Biochemist: The target is a helix-hairpin-helix domain-containing protein from Microvirga: MGLDDPFPIEKCSGRVRGAILAEFQGRCPTIREVASISDAQWLTVPNIGPTTLEELRSMTHPVPNGESRPNPTGMPDGELLSRLNRLQRELNIIVGEIRARFSAGISKKNQPR

The starting antibody Fv, numbered sequentially along each chain, is: VH: QVQLQESGPGLVKPSETLSLTCTVSGFSVSSVRLHWVRQAPGKGLEWLGVITKRGRTAYNTPFTSRLTISVDTSKNQFSLKLSSVTAADTAVYYCARGEFFVLHHWGQGTLVTVSS VL: EIVLTQSPDFQSVTPKEKVTITCRASQSVGYSLHWYQQKPDQSPKLLIKHASELESGIPSRFSGSGSGTDFTLTINSLEAEDAATYYCQQSDSSPVTFGQGTKLEIK

Computed backbone of the complex, before any changes:
Amino acid sequence: MGLDDPFPIEKCSGRVRGAILAEFQGRCPTIREVASISDAQWLTVPNIGPTTLEELRSMTHPVPNGESRPNPTGMPDGELLSRLNRLQRELNIIVGEIRARFSAGISKKNQPR
Amino acid sequence: QVQLQESGPGLVKPSETLSLTCTVSGFSVSSVRLHWVRQAPGKGLEWLGVITKRGRTAYNTPFTSRLTISVDTSKNQFSLKLSSVTAADTAVYYCARGEFFVLHHWGQGTLVTVSS
Amino acid sequence: EIVLTQSPDFQSVTPKEKVTITCRASQSVGYSLHWYQQKPDQSPKLLIKHASELESGIPSRFSGSGSGTDFTLTINSLEAEDAATYYCQQSDSSPVTFGQGTKLEIK
């Protein structure tokens, strides 16, 4: 997958796919276009939160689904920082799930329609 | 099919408020990001601000206290108000539609002169 | 604020020659660099987005390249209607900024 290839929008949920298409006026963007939009800009899009943004970032920097992880000592500085940011986002997802489980075990169900 | 057209007074007195309207067709103002950009005579382009689909605005730093961008969905228009104008605000004002900050469609521009 | 510096400010060129315009950013903007053409008394027109993606309807004689801080717009066989002012614009960081412009004239 090259940067000028279409973003693999079919791998997104219907809600996320709709949000992306709305930003690009019904056109499927390239991987370059999605990668070039900053985190701050993406977070202004309805239905794009931190968890969804991490998913988008994994799709613009494809990492094989085998967790082949080079030794940190051998990484270039930029790659090391990028990996740190990705791990931080994964941690935030886990924290959010833990908080949801504790809330669901105590709190009544509130689902706006 | 996509069109944007600026309108408003061509002459504004110093210290008053410059008020412009962009009328769009071929799309809804609530479906896109809308920008204002200006160009002083003989000068380059200066980005003023944007309003998002959700009505949130971001303004260029020198304009944060003087600039208001708003939408009128019922008229399919969006507007710029720039208060306390001086001769330095004399420019051609463009409205533009963007994918985020890539400006695909521009209006024709309208010259606003600030003069006594 | 990211400053974009274009070179040259002005160039007088002969039809059918290759023209190169550069844009240098004061800090990295990745691929978030776009090129516009503005003919006299007209609004700007998007040519190239995200460094190298040609906008629909733009002739293939226009191309863009670069990433980070150094970017180039190329016109591979200049035509008379290409006489205009060209601007680069970054979208990586707020506020959005434009280069000072490069004016091309036909000899």
């Amino acid at each position: 997958m090259g940067l000028d290839d279409p973003f693999p929008i079919e791998k997104c949920s219907g809600r996320v796919r709709g949000a992306i298409l709305a930003e690009f006026q019904g056109r499927c963007p390239t991987i370059r276009e999605v990668a070039s939009i900053s985190d701050a800009q993406w977070l202004t899009v309805p239905n794009i939160g931190p968890t969804t943004l991490e998913e988008l970032r994994s799709m613009t920097h494809p990492v094989p689904n085998g967790e082949s992880r080079p030794n940190p000592t051998g990484m270039p500085d930029g790659e090391l920082l990028s990996r740190l940011n990705r791990l931080q986002r994964e941690l935030n997802i886990i924290v959010g799930e833990i908080r949801a489980r504790f809330s669901a075990g105590i709190s009544k169900k509130n689902q706006p329609r | 099919q996509v069109q944007l057209q600026e309108s408003g007074p061509g002459l504004v007195k110093p210290s008053e408020t410059l008020s412009l309207t962009c009328t769009v067709s071929g799309f809804s103002v609530s479906s896109v990001r809308l920008h204002w950009v200006r160009q002083a005579p003989g000068k380059g382009l200066e980005w003023l601000g944007v309003i998002t689909k959700r009505g949130r605005t971001a303004y260029n730093t020198p304009f944060t206290s003087r600039l208001t961008i708003s939408v009128d969905t019922s008229k399919n228009q969006f507007s710029l108000k720039l208060s306390s104008v001086t001769a330095a605000d004399t420019a051609v004002y463009y409205c533009a539609r963007g994918e985020f900050f890539v400006l695909h469609h521009w209006g024709q521009g309208t010259l606003v002169t600030v003069s006594s | 604020e990211i400053v974009l510096t274009q070179s040259p400010d002005f160039q007088s060129v002969t039809p059918k020659e290759k023209v190169t315009i550069t844009c240098r950013a004061s800090q990295s903007v990745g691929y978030s660099l776009h090129w516009y053409q503005q003919k006299p008394d007209q609004s700007p027109k998007l040519l190239i987005k995200h460094a190298s993606e040609l906008e629909s309807g733009i002739p293939s004689r226009f191309s863009g390249s670069g990433s980070g801080t150094d970017f180039t717009l190329t016109i591979n066989s200049l035509e008379a209607e290409d006489a205009a002012t060209y601007y680069c614009q970054q979208s990586d960081s707020s506020p959005v900024t434009f280069g000072q412009g490069t004016k091309l004239e036909i000899k």

Structural biologist: The structures, and every verdict on whether binding rises, falls or holds, are computed rather than measured.

Biochemist: Light S52, in CDR-L2, only grazes target R32. Is S52F a gain-of-affinity mutation?

Structural biologist: No, it reduces predicted affinity. The phenylalanine rests against target R32, but the antibody shifts, suggesting that the ring fits only at a cost to the wider interface. The starting design remains the parent sequence.

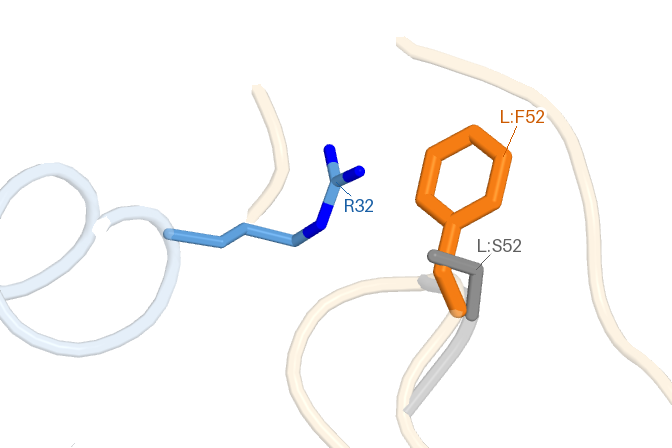
Light S52F beside target R32, with the old side chain gray, the new one orange and target residues blue. These views use one predicted model apiece and draw its polar contacts as dashes; the text follows the consensus of the predictions, so the two can differ.

Biochemist: Heavy K53, in CDR-H2, forms a salt bridge with target E23 and a hydrogen bond to the backbone of target A22. Does K53R make a weaker binder?

Structural biologist: Not weaker; it is predicted to be stronger, in fact. Arginine gives up the backbone bond but keeps the salt bridge, and its broad guanidinium group may pair better with the carboxylate. K53R joins the parent sequence.

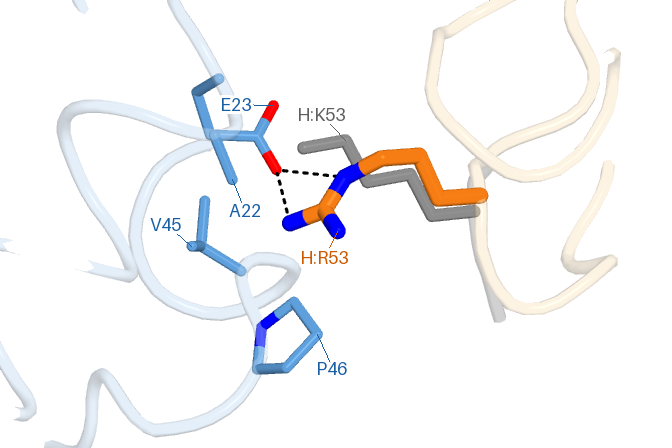
Heavy K53R with target A22, E23, V45 and P46.

Biochemist: Light E53, in CDR-L2, hydrogen-bonds to target T30 and lies against target T30, R32 and E33, close to the negative charges of D4 and E33. True or false: E53I would outperform the parent sequence.

Structural biologist: False, the two are predicted to tie, so glutamate stays. Isoleucine still touches target R32 and E33, and heavy R97 gains a hydrogen bond to target Q25. Relief from repulsion may offset the lost polar contact.

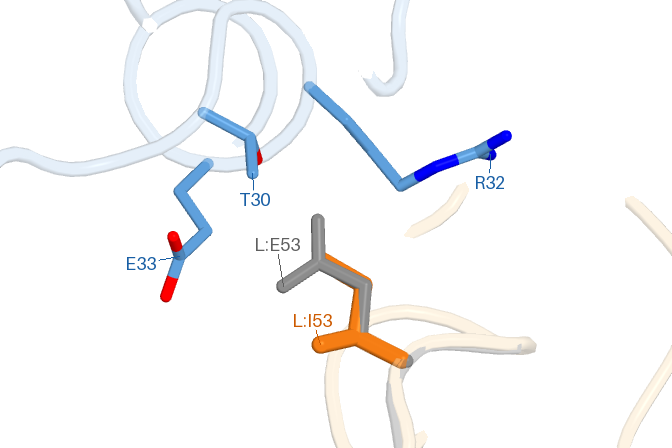
Light E53I with target T30, R32 and E33.

Biochemist: Heavy R33, in CDR-H1, and heavy R53 both form salt bridges with target E23, and R33 also hydrogen-bonds to target T44. Would ordering R33Y with R53S give me a better binder?

Structural biologist: No, a far worse one is expected. The modelled placement is too uncertain to describe new contacts, but removing both positive partners of target E23 is a plausible cause.

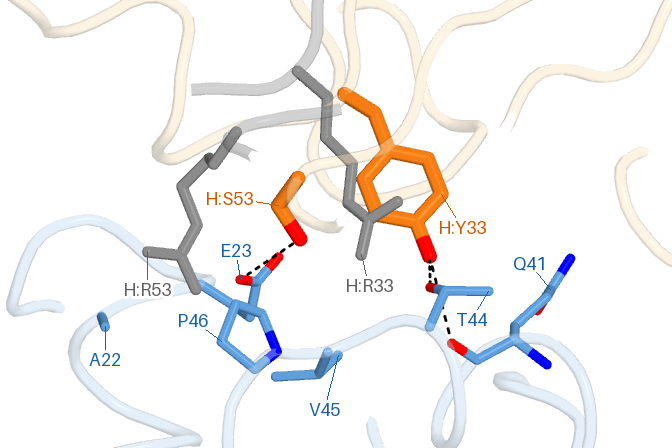
Heavy R33Y and R53S near target A22, E23, Q41 and T44.

Biochemist: Heavy H104, in CDR-H3, has no consistent target contact, while light E53 sits against target T30, R32 and E33. What happens to affinity when heavy H104N and light E53I come together?

Structural biologist: Predicted affinity rises, and both enter the parent sequence. Target Q25 now hydrogen-bonds with heavy N104, heavy R97 and the backbone of heavy G98, while light I53 leans on target R32 and E33. Since E53I alone ties, the gain probably comes from the smaller, polar asparagine completing that network.

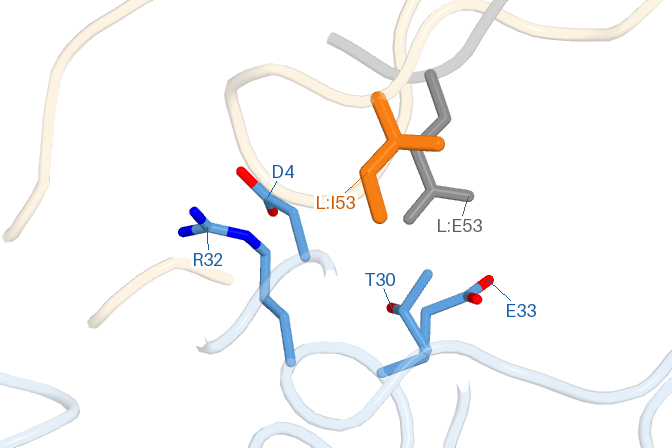
Light E53I with target D4, T30, R32 and E33.

Biochemist: Light S32, in CDR-L1, hydrogen-bonds to the backbone of target S36. How's binding affected by S32A?

Structural biologist: It isn't, really, in the prediction. Alanine loses the bond and only brushes target S36, so the hydroxyl seems to contribute little. The parent sequence keeps serine.

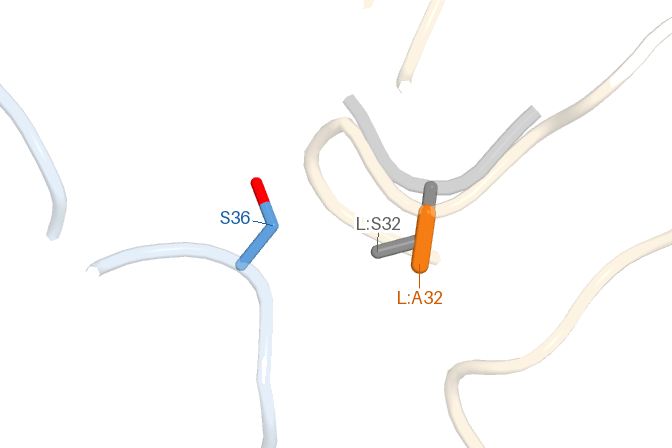
Light S32A beside target S36.

Biochemist: Heavy A58, in CDR-H2, makes no lasting target contact, and light I53 touches target R32 and E33. Is heavy A58G plus light I53E a gain-of-affinity step?

Structural biologist: No, computed affinity is unchanged, and neither is kept. Heavy G58 also stays out of the interface. The glutamate regains its bond to target T30 and forms a salt bridge with target R32, perhaps balanced by repulsion from target D4 and E33.

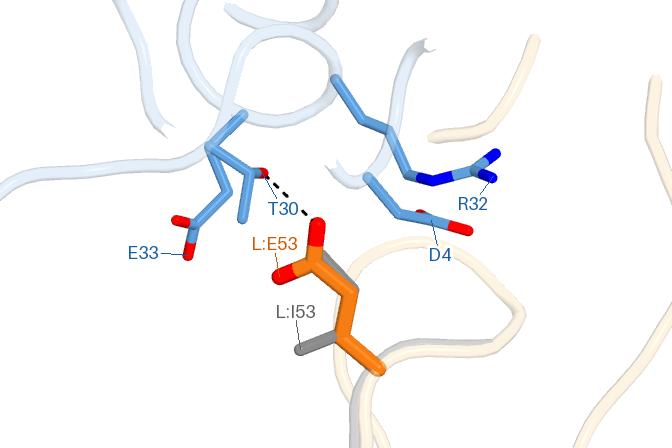
Light I53E with target D4, T30, R32 and E33.

Biochemist: Heavy G98, in CDR-H3, bonds to target Q25 through its backbone. Could you tell me whether G98N weakens binding?

Structural biologist: Yes, predicted binding is far weaker. The antibody moves, and the asparagine scarcely reaches target Q25. Heavy N104 loses its bond to that glutamine, and heavy R33 its bond to target T44. New contacts from heavy V32 and T52 do not compensate. The loop probably needs glycine's small size or backbone flexibility.

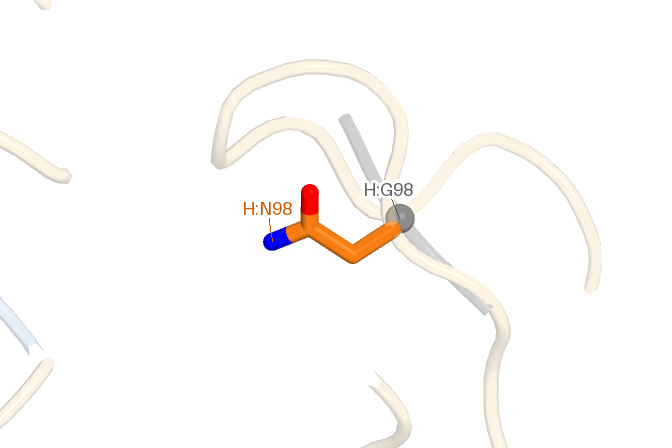
Heavy G98N, with no target residue near enough to be drawn.

Biochemist: Heavy F101, in CDR-H3, rests on target Q41. True or false: F101Y would outperform the parent sequence.

Structural biologist: False, the prediction is a tie, and phenylalanine stays. Tyrosine rests on target Q41 too, and the backbone of light S91 gains a hydrogen bond to that residue. The ring appears to serve equally well with or without a hydroxyl.

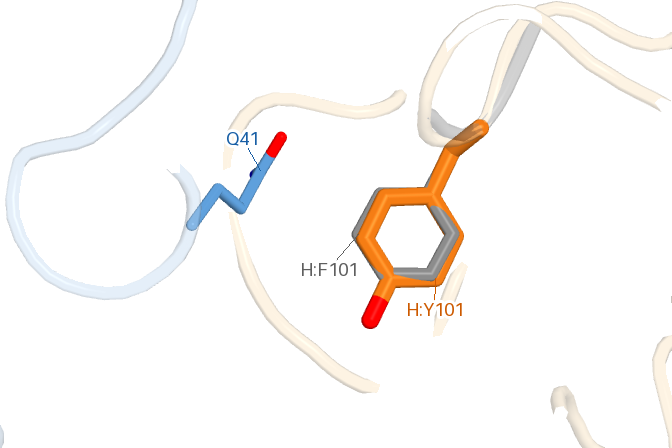
Heavy F101Y beside target Q41.

Biochemist: Heavy N104 hydrogen-bonds to target Q25. Would ordering N104T give me a better binder than I have now?

Structural biologist: No, an equivalent one is predicted, so asparagine remains. Threonine makes the bond too, despite a shift in the antibody's position, which suggests that either compact polar side chain can do the job.

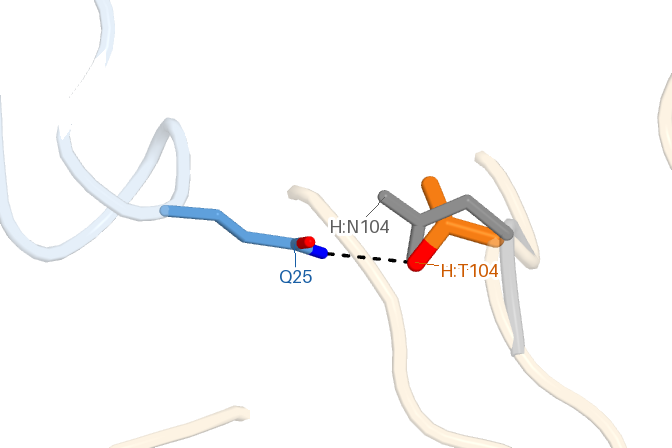
Heavy N104T beside target Q25.

Biochemist: Heavy R33 engages target E23 and T44, and heavy N104 bonds to target Q25. What happens to affinity with R33Y and N104H together?

Structural biologist: Computed affinity falls sharply. Tyrosine keeps a hydrogen bond to target T44 but cannot replace the salt bridge. Histidine makes no stable contact, and heavy R97, G98 and E99 all let go of target Q25. Both losses probably matter, though this step cannot apportion them.

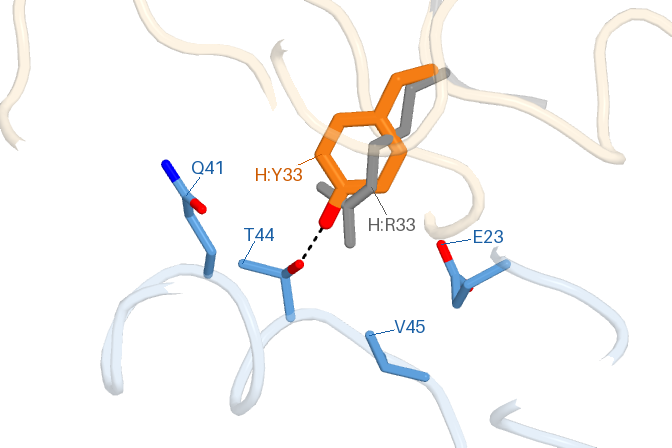
Heavy R33Y with target E23, Q41, T44 and V45.

Biochemist: Heavy F100, in CDR-H3, nestles among target E23, F24, I37, Q41, W42 and V45. How's binding affected by F100W?

Structural biologist: Negatively, by a large predicted margin. Tryptophan touches the same residues, but heavy R33 loses its bond to target T44. The larger ring may crowd this mostly hydrophobic pocket, although the contacts alone hardly explain so steep a drop.

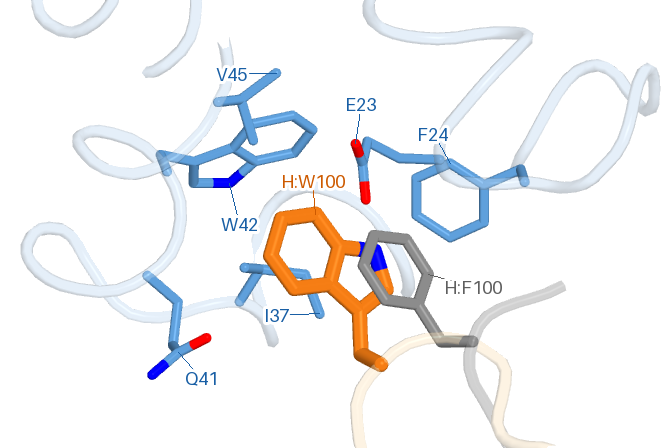
Heavy F100W among target E23, F24, I37, Q41, W42 and V45.

Biochemist: Light Y31, in CDR-L1, lies against target L3 and R32. Is Y31R a gain-of-affinity mutation?

Structural biologist: No, it reduces modelled affinity. The arginine finds no steady partner, the antibody shifts, and light S32 loses its bond to target S36. A positive charge near target R32 is probably a poor substitute for an aromatic face.

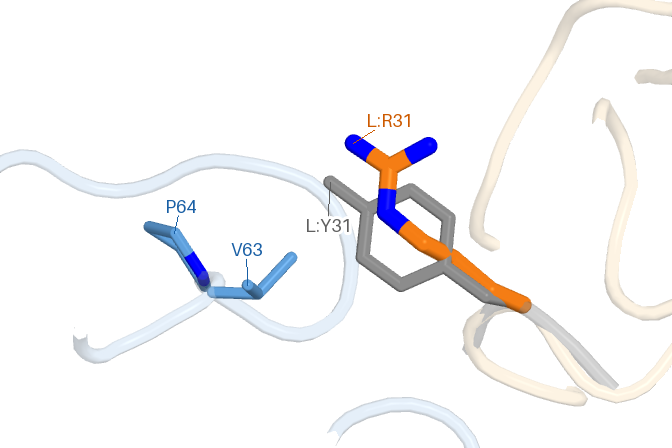
Light Y31R with target V63 and P64.

Biochemist: In CDR-H2, heavy R54 leans on target P46, while heavy R56 has no regular contact. I wonder whether R54F with R56S makes a weaker binder.

Structural biologist: Not weaker, just equivalent by prediction, and neither is carried forward. Phenylalanine also leans on target P46, and serine makes no steady contact, so neither positive charge appears essential here.

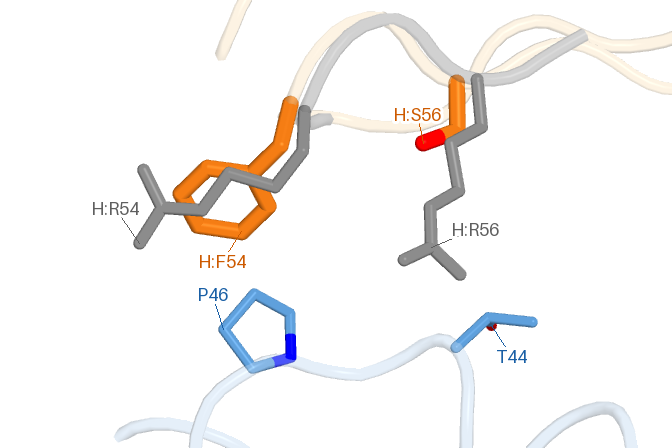
Heavy R54F and R56S with target T44 and P46.

Biochemist: Heavy F100 fills the pocket lined by target F24, I37, W42 and their neighbours. True or false: F100L would outperform the parent sequence.

Structural biologist: False, it is expected to underperform badly. Leucine reaches only target E23 and I37, and as the antibody moves, light Y31 leaves target R32. Leucine probably lacks the size and flat surface to fill the pocket.

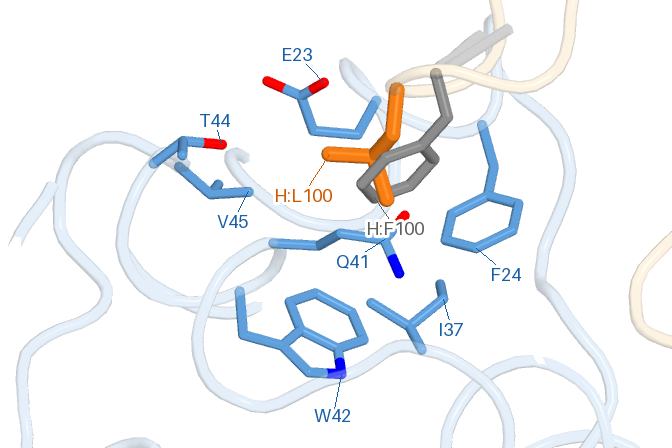
Heavy F100L among target E23, F24, I37, Q41, W42, T44 and V45.

Biochemist: Heavy R54 rests on target P46. Would ordering R54A give me a better binder?

Structural biologist: Yes, a better one is predicted, and R54A enters the parent sequence. Alanine only skims target P46, but heavy R53 now lies snugly against target E23. Removing bulk may let that neighbour settle, which would fit the absence of a gain in the variant carrying heavy F54.

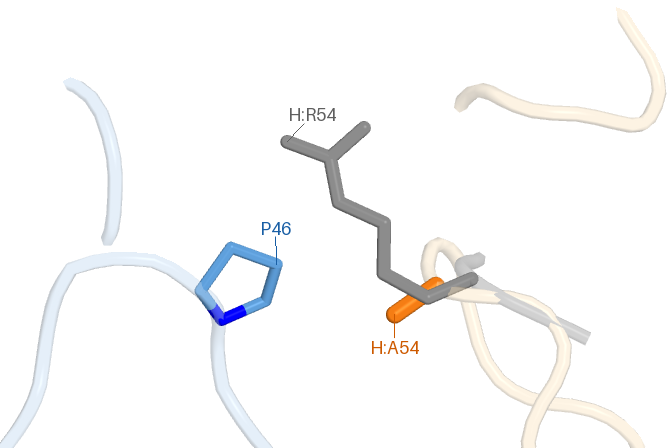
Heavy R54A beside target P46.

Biochemist: With heavy A54 in place, heavy F100 still contacts target E23, F24, I37, Q41, W42 and V45. What happens to affinity when F100L is introduced now?

Structural biologist: Predicted affinity falls. Leucine keeps most of the pocket contacts this time but misses target W42. The antibody shifts, gaining contacts at target T44 and P46, while heavy R33 loses a bond to target Q41 and light Y31 leaves target L3. Again, the pocket seems to prefer phenylalanine's ring.

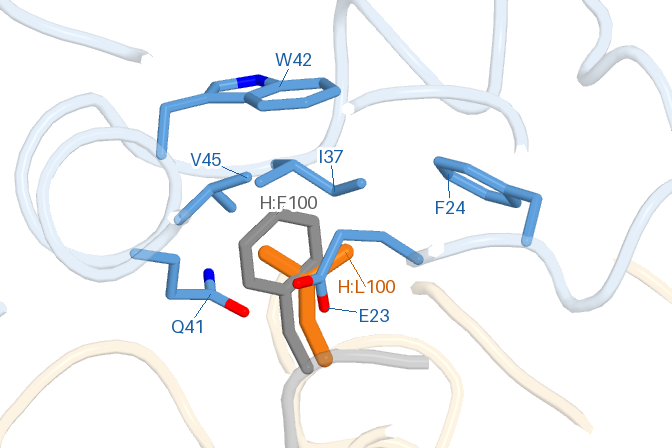
Heavy F100L among target E23, F24, I37, Q41, W42 and V45.

Biochemist: Which design ranks highest overall?

Structural biologist: The one carrying heavy K53R, R54A and H104N with light E53I, predicted to bind far better than the start: VH: QVQLQESGPGLVKPSETLSLTCTVSGFSVSSVRLHWVRQAPGKGLEWLGVITRAGRTAYNTPFTSRLTISVDTSKNQFSLKLSSVTAADTAVYYCARGEFFVLNHWGQGTLVTVSS VL: EIVLTQSPDFQSVTPKEKVTITCRASQSVGYSLHWYQQKPDQSPKLLIKHASILESGIPSRFSGSGSGTDFTLTINSLEAEDAATYYCQQSDSSPVTFGQGTKLEIK

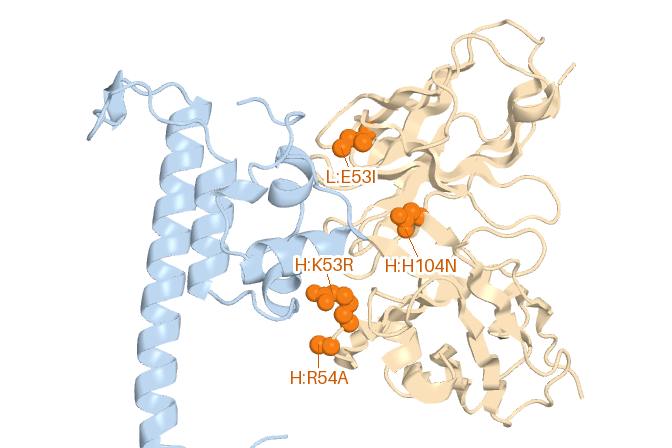
The whole final complex, with the target pale blue, the antibody pale orange and side chains that differ from the start as orange spheres.

Biochemist: So what does this target want from a binder?

Structural biologist: The predictions favor phenylalanine at heavy 100 for the hydrophobic pocket, with arginines at heavy 33 and 53 pairing with target E23, though heavy R33 is only ever replaced alongside another mutation. Around target Q25, they favor glycine at heavy 98 and asparagine or threonine at heavy 104. Heavy 54 does best small, and light 31 as tyrosine. There is latitude at heavy 101 for phenylalanine or tyrosine, at light 32 for serine or alanine, and at light 53 for glutamate or isoleucine.

They argue against resizing heavy F100, adding bulk at heavy 98 or light 52, placing arginine at light 31, and stripping target E23 of its positive partners.